A methionine on a helix marks this binding site, with small, mostly nonpolar residues around it and a strand running alongside. The target is a protein from Nitrososphaerota that contains the allosteric (dimerisation) domain of 2-isopropylmalate synthase LeuA, and the binder is a nanobody. Every structure and every effect on binding described here is computed rather than measured.

Target sequence: MKVRLKEYKLDSISGGANALCEVTVKVEDARGNIISSKSVGEDIVTTSVQAMVDGINRIMLKNLLKEKKI

Starting nanobody: QVQLQESGGGLVQAGGSLRLSCAASGTTDPIFRMGWYRQAPGKERELVASILIFGLPTYADSVKGRFTISRDNAKNTVYLQMNSLKPEDTAVYYCAVDQDVSLGPRASMDYWGQGTQVTVSS

Here is the predicted structure of the unmutated complex.
């Protein structure tokens, strides 16, 4: 399955004792479907992976439901 | 399509340093993975270093501690700082980029530069 990165946005969020980051991604599958996903966390690497995996999982679910046509 | 322009190659004495640069153009999309590969005569092309859009690098064992990869996402540019160069680092260095974030194995990068020669003399 081929998934391409279409948007990557990193924002700093000030709040409480620790700074947080907010990562927004858009990912696109081979059919042109675009899913936007967001994650919040303290670590840029972990937060970015979470956002990307969430977007990929949503693409996979959308494609499975489309193929099944229940 | 994405076009890649390498610069910074050349001739240097062993123990010296070079900094390679590669600018990507032809897309407004973010580039998930940028990296450097090298190929010496009679050898297969090998990964030197790569870096993800959020800054996580990977290095070949042969260059760890000597080379540093970095990127400037605003300029879509990747850099390779090469220190303590050795004659075995002599190769054509290729910039490569990938927009594919798939979880499966990858056969190759999406786009490749034409390469820049690095020659390290004793």
């Amino acid at each position: 399955m081929k998934v391409r990165l279409k948007e990557y946005k990193l924002d700093s969020i000030s709040g409480g004792a620790n700074a947080l980051c907010e990562v927004t991604v858009k990912v696109e599958d081979a059919r042109g479907n675009i899913i936007s996903s967001k994650s919040v966390g303290e670590d840029i690497v972990t937060t970015s992976v979470q956002a990307m995996v969430d977007g990929i999982n949503r693409i996979m679910l959308k494609n499975l439901l489309k193929e099944k046509k229940i | 399509q994405v076009q890649l322009q390498e610069s910074g190659g050349g001739l240097v004495q062993a123990g010296g340093s070079l900094r390679l640069s590669c600018a990507a153009s032809g897309t407004t999309d973010p580039i998930f993975r940028m990296g450097w590969y090298r190929q010496a005569p009679g050898k297969e092309r090998e990964l030197v270093a790569s870096i993800l859009i959020f800054g996580l690098p990977t290095y070949a064992d042969s260059v760890k501690g000597r080379f540093t990869i970095s990127r400037d996402n605003a300029k879509n540019t990747v850099y390779l700082q090469m220190n303590s160069l050795k004659p075995e680092d002599t190769a054509v260095y290729y910039c490569a980029v990938d927009q594919d974030v798939s979880l499966g194995p990858r056969a190759s990068m999406d786009y490749w530069g034409q390469g820049t020669q690095v020659t390290v003399s004793s």

Numbering runs sequentially along each chain and follows no antibody scheme. All replacements are in the nanobody, and each mutant is made from, and compared with, the best design so far.

## Mutant 1

F to Y at position 32 (CDR1) accompanies V to M at position 101 (CDR3). F32 touches target L5 and M52, while V101 touches target V3, L5 and I56 and forms a backbone hydrogen bond with V3. Might this mutant be expected to bind more poorly?

Result: No, binding should be similar, and the starting design stays. Y32 loses target L5, while M101 keeps the backbone bond and trades target I56 for V27 and M52. The gains and losses may cancel.

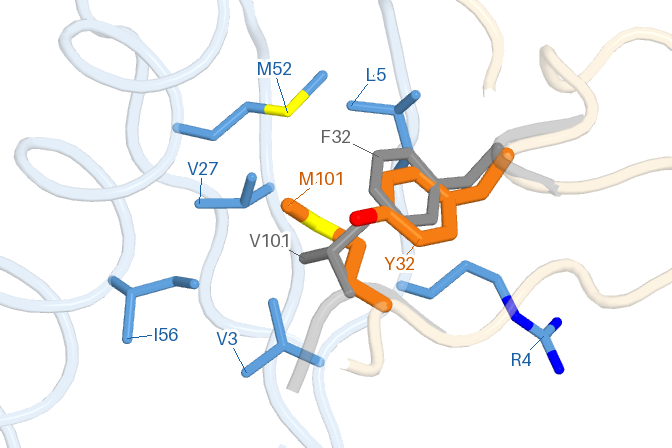
F to Y at position 32 and V to M at position 101, with old side chains gray, new ones orange and target residues, including L5, V27 and M52, blue. Dashes in these pictures mark polar contacts in a single prediction; a bond that most other predictions lack is treated as absent in the text.

## Mutant 2

The replacement is Y to I at position 111 (CDR3), where Y111 has no steady target contact. Is the mutant predicted to hold on as well as before?

Result: No, it is predicted to hold on less well. I111 makes no steady contact either, so contacts do not explain the drop.

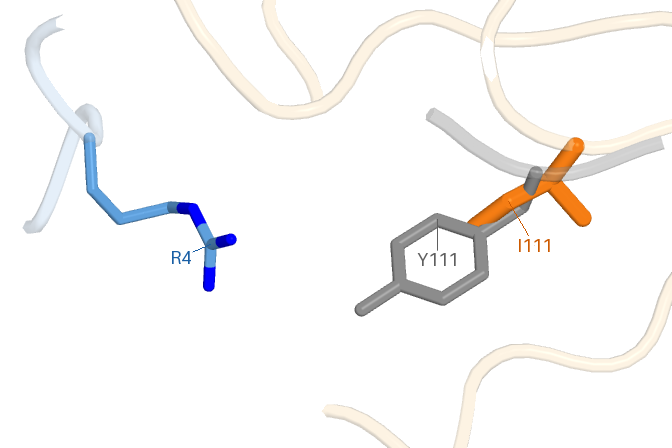
Y to I at position 111, with target R4.

## Mutant 3

CDR3 receives D to V at position 100 and D to E at position 110. D100 rests against target K2, and D110 grazes target K2 and R4. Does this pair tend to improve or spoil predicted binding?

Result: It tends to improve it, and both replacements carry forward. E110 forms a salt bridge with target R4, V100 just brushes target V3 and R4, and binder V101 loses target I56. The longer acid plausibly reaches the arginine better, though neither replacement is tested alone.

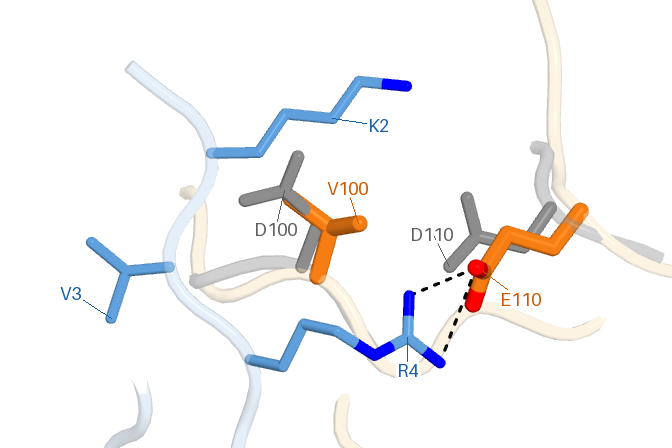
D to V at position 100 and D to E at position 110, with target K2, V3 and R4.

## Mutant 4

Take F to L at position 54 (CDR2). F54 lies against V45, S48, V49 and M52 on the target helix. If built, would this mutant be expected to beat the best design so far?

Result: Probably not; it should fall far short. L54 retains three of those partners but loses target V49. Leucine is also hydrophobic, but apparently covers this surface less well than a flat ring.

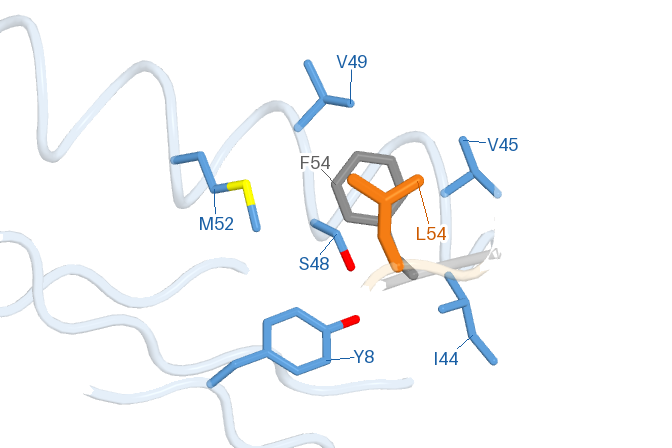
F to L at position 54, with target V45, S48, V49 and M52.

## Mutant 5

CDR2 takes I to Y at position 53 and F to M at position 54. I53 touches target L5 and Y8, and F54 covers the helix patch. Would you predict a stronger or weaker binder?

Result: Weaker, in the prediction. Y53 loses target L5 and M54 loses target V49. Binder L56 gains target V45 and binder V100 gains target K2, but these additions seem not to make up for the lost hydrophobic contact.

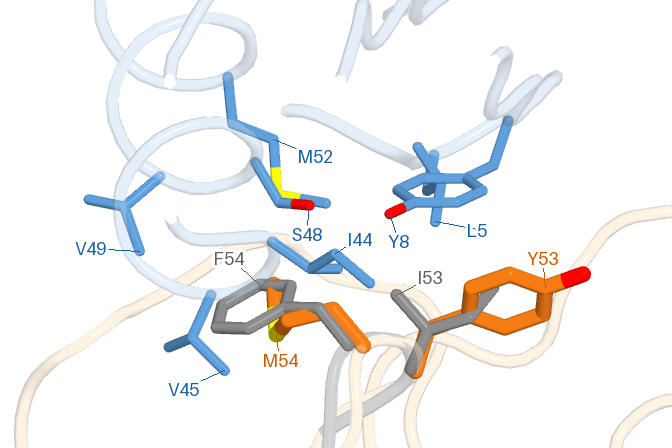
I to Y at position 53 and F to M at position 54, with target L5, Y8, V49 and M52.

## Mutant 6

D to Q at position 29 (CDR1) joins V to Y at position 100. D29 forms a salt bridge with target K6, and V100 brushes target V3 and R4. Might poorer binding be expected?

Result: Yes, poorer binding is expected. Q29 still touches target K6 and hydrogen-bonds to target R4, while Y100 meets target K2 and R4. Losing the salt bridge is a plausible cause, but the tyrosine may share the blame.

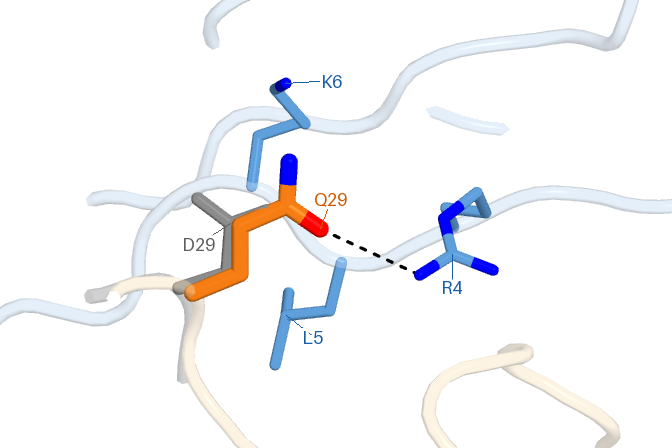
D to Q at position 29, with target R4, L5 and K6.

## Mutant 7

Consider V to W at position 101. V101 nestles against target V3 and L5 and shares a backbone bond with V3. Is the modelled grip as good as before?

Result: No, the modelled grip is weaker. W101 keeps the backbone bond, but its side chain meets target M52, V53 and I56 instead. Binder L103 gains a backbone bond with target M1, while binder F54 loses target M52. The bulky ring may disturb its neighbours' fit.

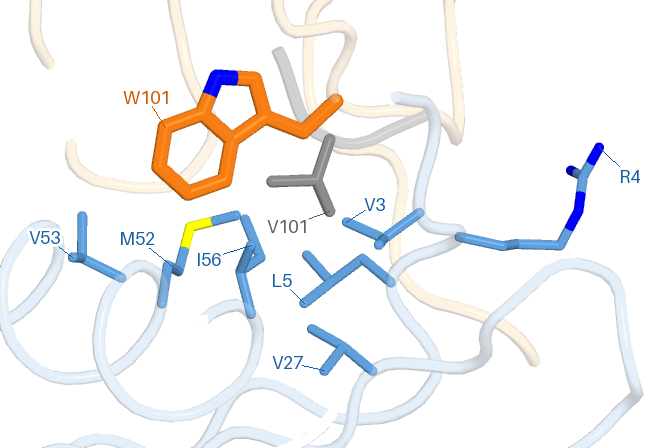
V to W at position 101, with target V3, L5, M52, V53 and I56.

## Mutant 8

The replacement is Q to H at position 99 (CDR3). Q99 hydrogen-bonds to target R4 and, backbone to backbone, to target L5. Does this improve or spoil computed binding?

Result: It improves computed binding, and H99 carries forward. The backbone bond survives, and the histidine now lies against target R4 instead of hydrogen-bonding to it. A flat ring may suit the arginine better than a flexible amide does.

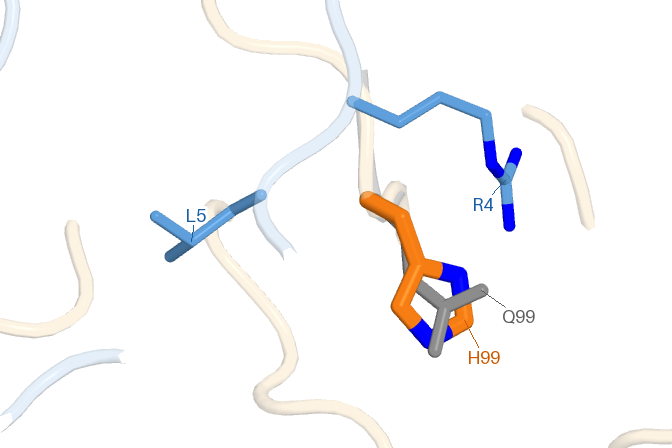
Q to H at position 99, with target R4 and L5.

## Mutant 9

F to H at position 32 comes with V to P at position 100. F32 contacts target L5 and M52, while V100 skims target V3 and R4. Would this mutant be predicted to outdo the best design so far?

Result: Probably not; it is predicted to fall far short, and its position on the target is uncertain. Histidine may be too polar for this nonpolar spot, or proline may distort the backbone between binder H99 and V101, which both bond to the target.

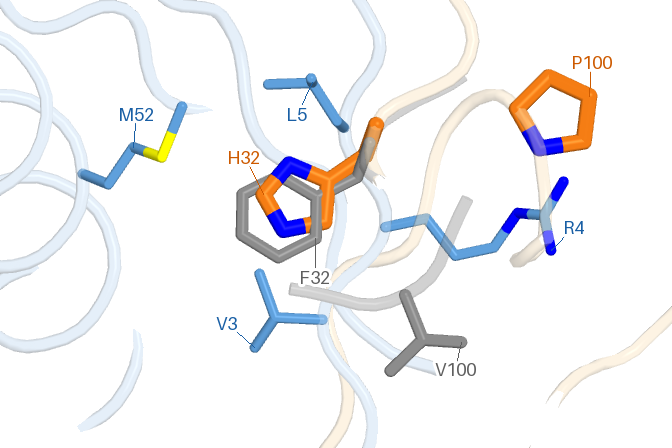
F to H at position 32 and V to P at position 100, laid onto the earlier design's pose, with target V3, R4, L5 and M52.

## Mutant 10

Take I to F at position 53, where I53 sits against L5 and Y8 of the target strand. Would you expect a stronger or weaker binder?

Result: A much weaker one is expected. F53 keeps both partners and adds target V25 and M52, and binder V101 gains target R4. However, binder F54 loses target M52, suggesting that the new ring crowds its neighbour. More contacts need not mean a better fit.

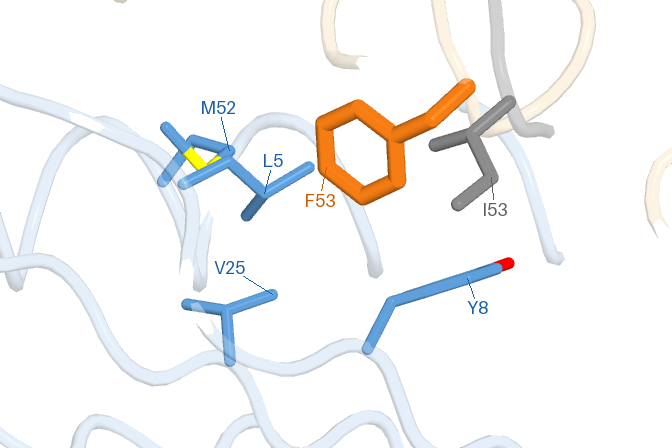
I to F at position 53, with target L5, Y8, V25 and M52.

## Mutant 11

P to Q at position 30 (CDR1) is paired with E to Y at position 110. P30 lies along target L5, K6, E7 and Y8, and E110 pairs its charge with target R4. Might binding be expected to suffer?

Result: Yes, far poorer binding is expected. Q30 keeps those partners and adds a backbone bond with target K6. Y110 has no steady contact, though binder D29 gains a salt bridge with target R4. Losing proline's rigidity, the E110 bridge or both could be responsible.

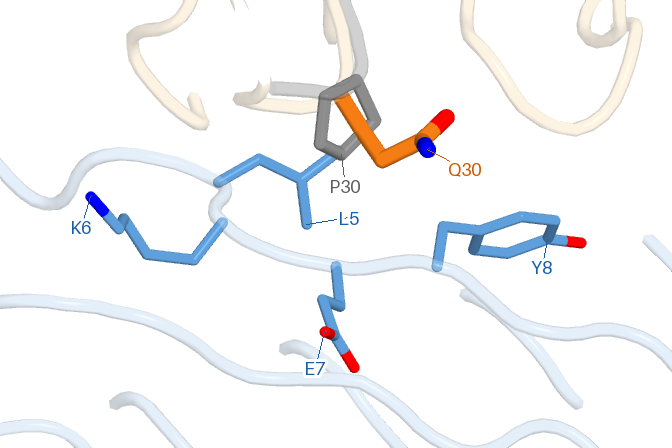
P to Q at position 30, with target L5, K6, E7 and Y8.

## Mutant 12

F to N at position 54 accompanies V to G at position 100. F54 touches the helix patch and, in this comparison, target Y8, while V100 grazes target V3 and R4. Should the mutant hold on as well as before?

Result: No, it is predicted to hold on far less well, and it cannot be placed reliably on the target. Small, polar asparagine probably suits the greasy patch poorly, and glycine may also loosen CDR3.

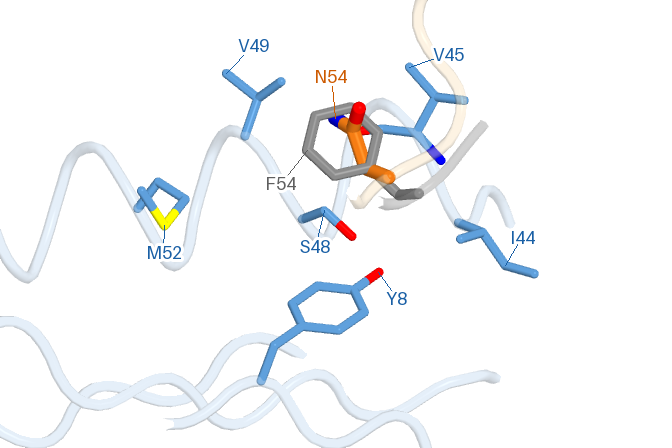
F to N at position 54, with target Y8, V45, S48, V49 and M52.

## Mutant 13

CDR1 receives P to R at position 30 and F to I at position 32. P30 follows the target strand from L5 to Y8, and F32 spans target L5 and M52. Does the pair tend to improve or spoil predicted binding?

Result: It tends to spoil it badly. R30 loses target Y8, while I32 keeps both partners. That small change hardly explains so large a drop; a floppier loop or a positive charge near target K6 might contribute.

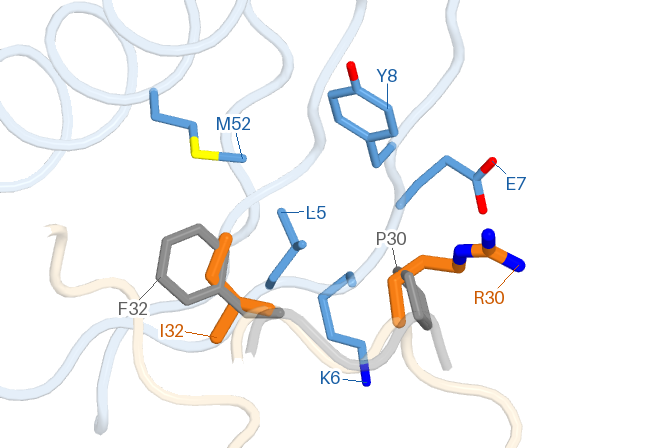
P to R at position 30 and F to I at position 32, with target L5, K6, Y8 and M52.

## Mutant 14

CDR3 takes D to S at position 98 and L to F at position 103. Neither old residue steadily touches the target. If built, would this mutant be expected to beat the best design so far?

Result: Most likely, yes, and both replacements carry forward. S98 has no steady contact, but F103 reaches target V49 and M52. Binder V101 regains target I56, and binder R106 no longer sits near the like-charged target K2. Extra hydrophobic cover and less repulsion may both help, though the two replacements' shares are unknown.

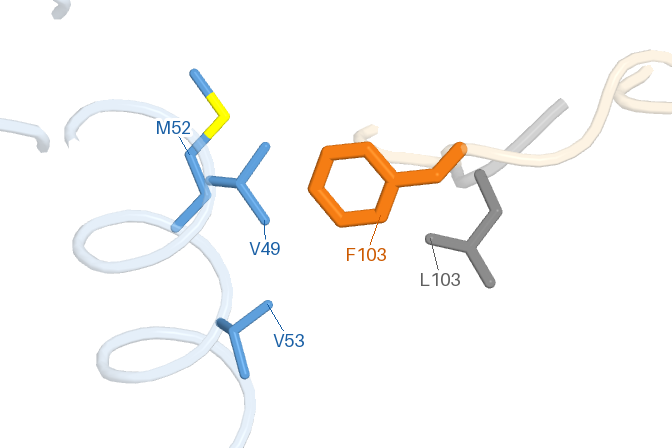
L to F at position 103, with target V49, M52 and V53.

## Mutant 15

F to V at position 54 joins F to L at position 103. Both rings touch target V49 and M52, and F54 also touches target V45 and S48. Would you predict a stronger or weaker binder?

Result: Much weaker, in the prediction. V54 meets only target Y8 and S48, L103 has no steady contact, and binder V101 loses target M52. The smaller side chains probably leave much of the helix uncovered.

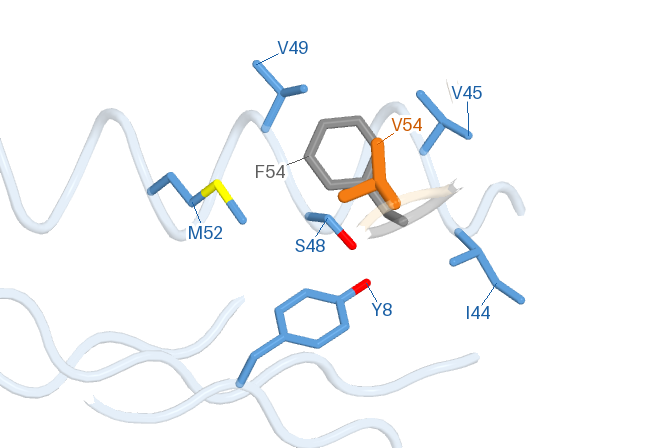
F to V at position 54, with target Y8, V45, S48, V49 and M52.

## Mutant 16

Consider F to K at position 54, where the ring covers target V45, S48, V49 and M52. Might this mutant be expected to bind more poorly?

Result: Yes, far poorer binding is expected. K54 leaves those partners for target Y8 and I44, and binder I53 loses target L5. Burying a charge on a largely nonpolar surface is costly, which may explain the shift.

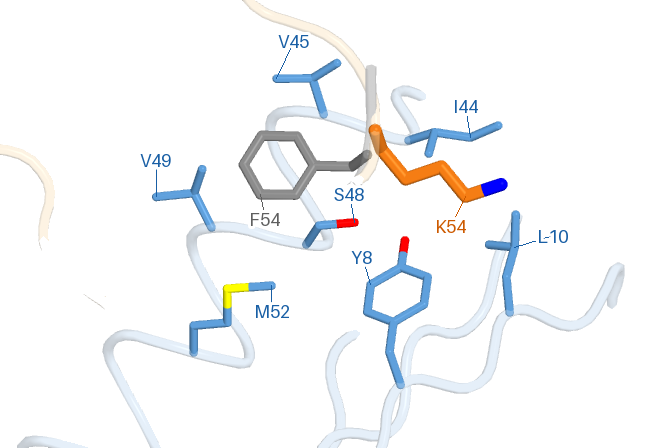
F to K at position 54, with target Y8, I44, V45, S48, V49 and M52.

## Mutant 17

I to Y at position 53 comes with F to W at position 54. I53 touches target L5 and Y8, and F54 sits on the helix patch. Is the modelled hold as good as before?

Result: No, the modelled hold is far weaker. Both new residues keep the old partners, W54 adds target Y8, and binder V101 gains target V3 and R4, but binder F103 loses target V49. The contacts explain little, though two enlarged neighbours may overfill the space.

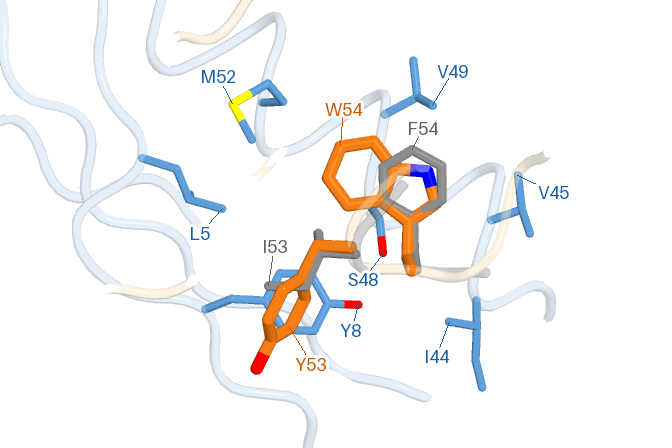
I to Y at position 53 and F to W at position 54, with target L5, Y8, V49 and M52.

## What the target wants

The best design overall is mutant 14, which carries S98, H99, V100, F103 and E110. It is predicted to bind far better than the starting nanobody, and its interface is modelled with confidence.

Final nanobody: QVQLQESGGGLVQAGGSLRLSCAASGTTDPIFRMGWYRQAPGKERELVASILIFGLPTYADSVKGRFTISRDNAKNTVYLQMNSLKPEDTAVYYCAVSHVVSFGPRASMEYWGQGTQVTVSS

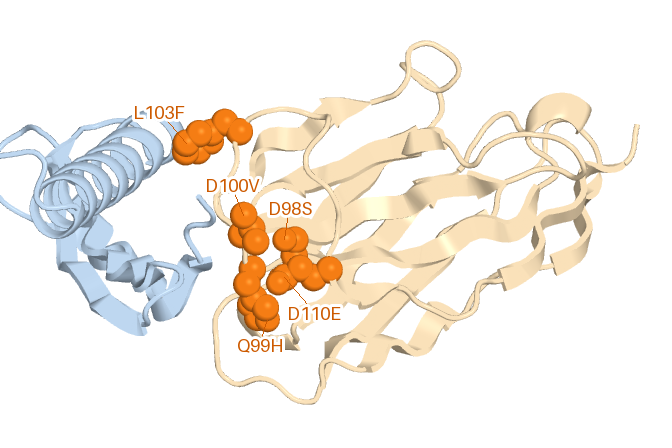
The whole final complex, with the target pale blue, the binder pale orange and side chains that differ from the start as orange spheres.

The predictions favor hydrophobic cover around target M52, supplied by binder F32, F54, V101 and F103. Phenylalanine is the choice at position 54, since every mutant replacing it is predicted to bind more weakly. Beside it, isoleucine at position 53 fits against target L5 and Y8. Position 101 suits valine, and methionine appears tolerable when paired with Y32.

Along the target strand, the predictions favor keeping the backbone bonds from binder positions 99 and 101 to target L5 and V3, with proline at position 30 and histidine at position 99 against target R4. Acids at binder positions 29 and 110 complement target K6 and R4, although the support for these acids and the proline comes from paired replacements.

The predictions argue against smaller, polar or charged residues at position 54, aromatic rings at position 53 and tryptophan at position 101. They also favor keeping binder Y111 over isoleucine, even though it has no steady contact with the target.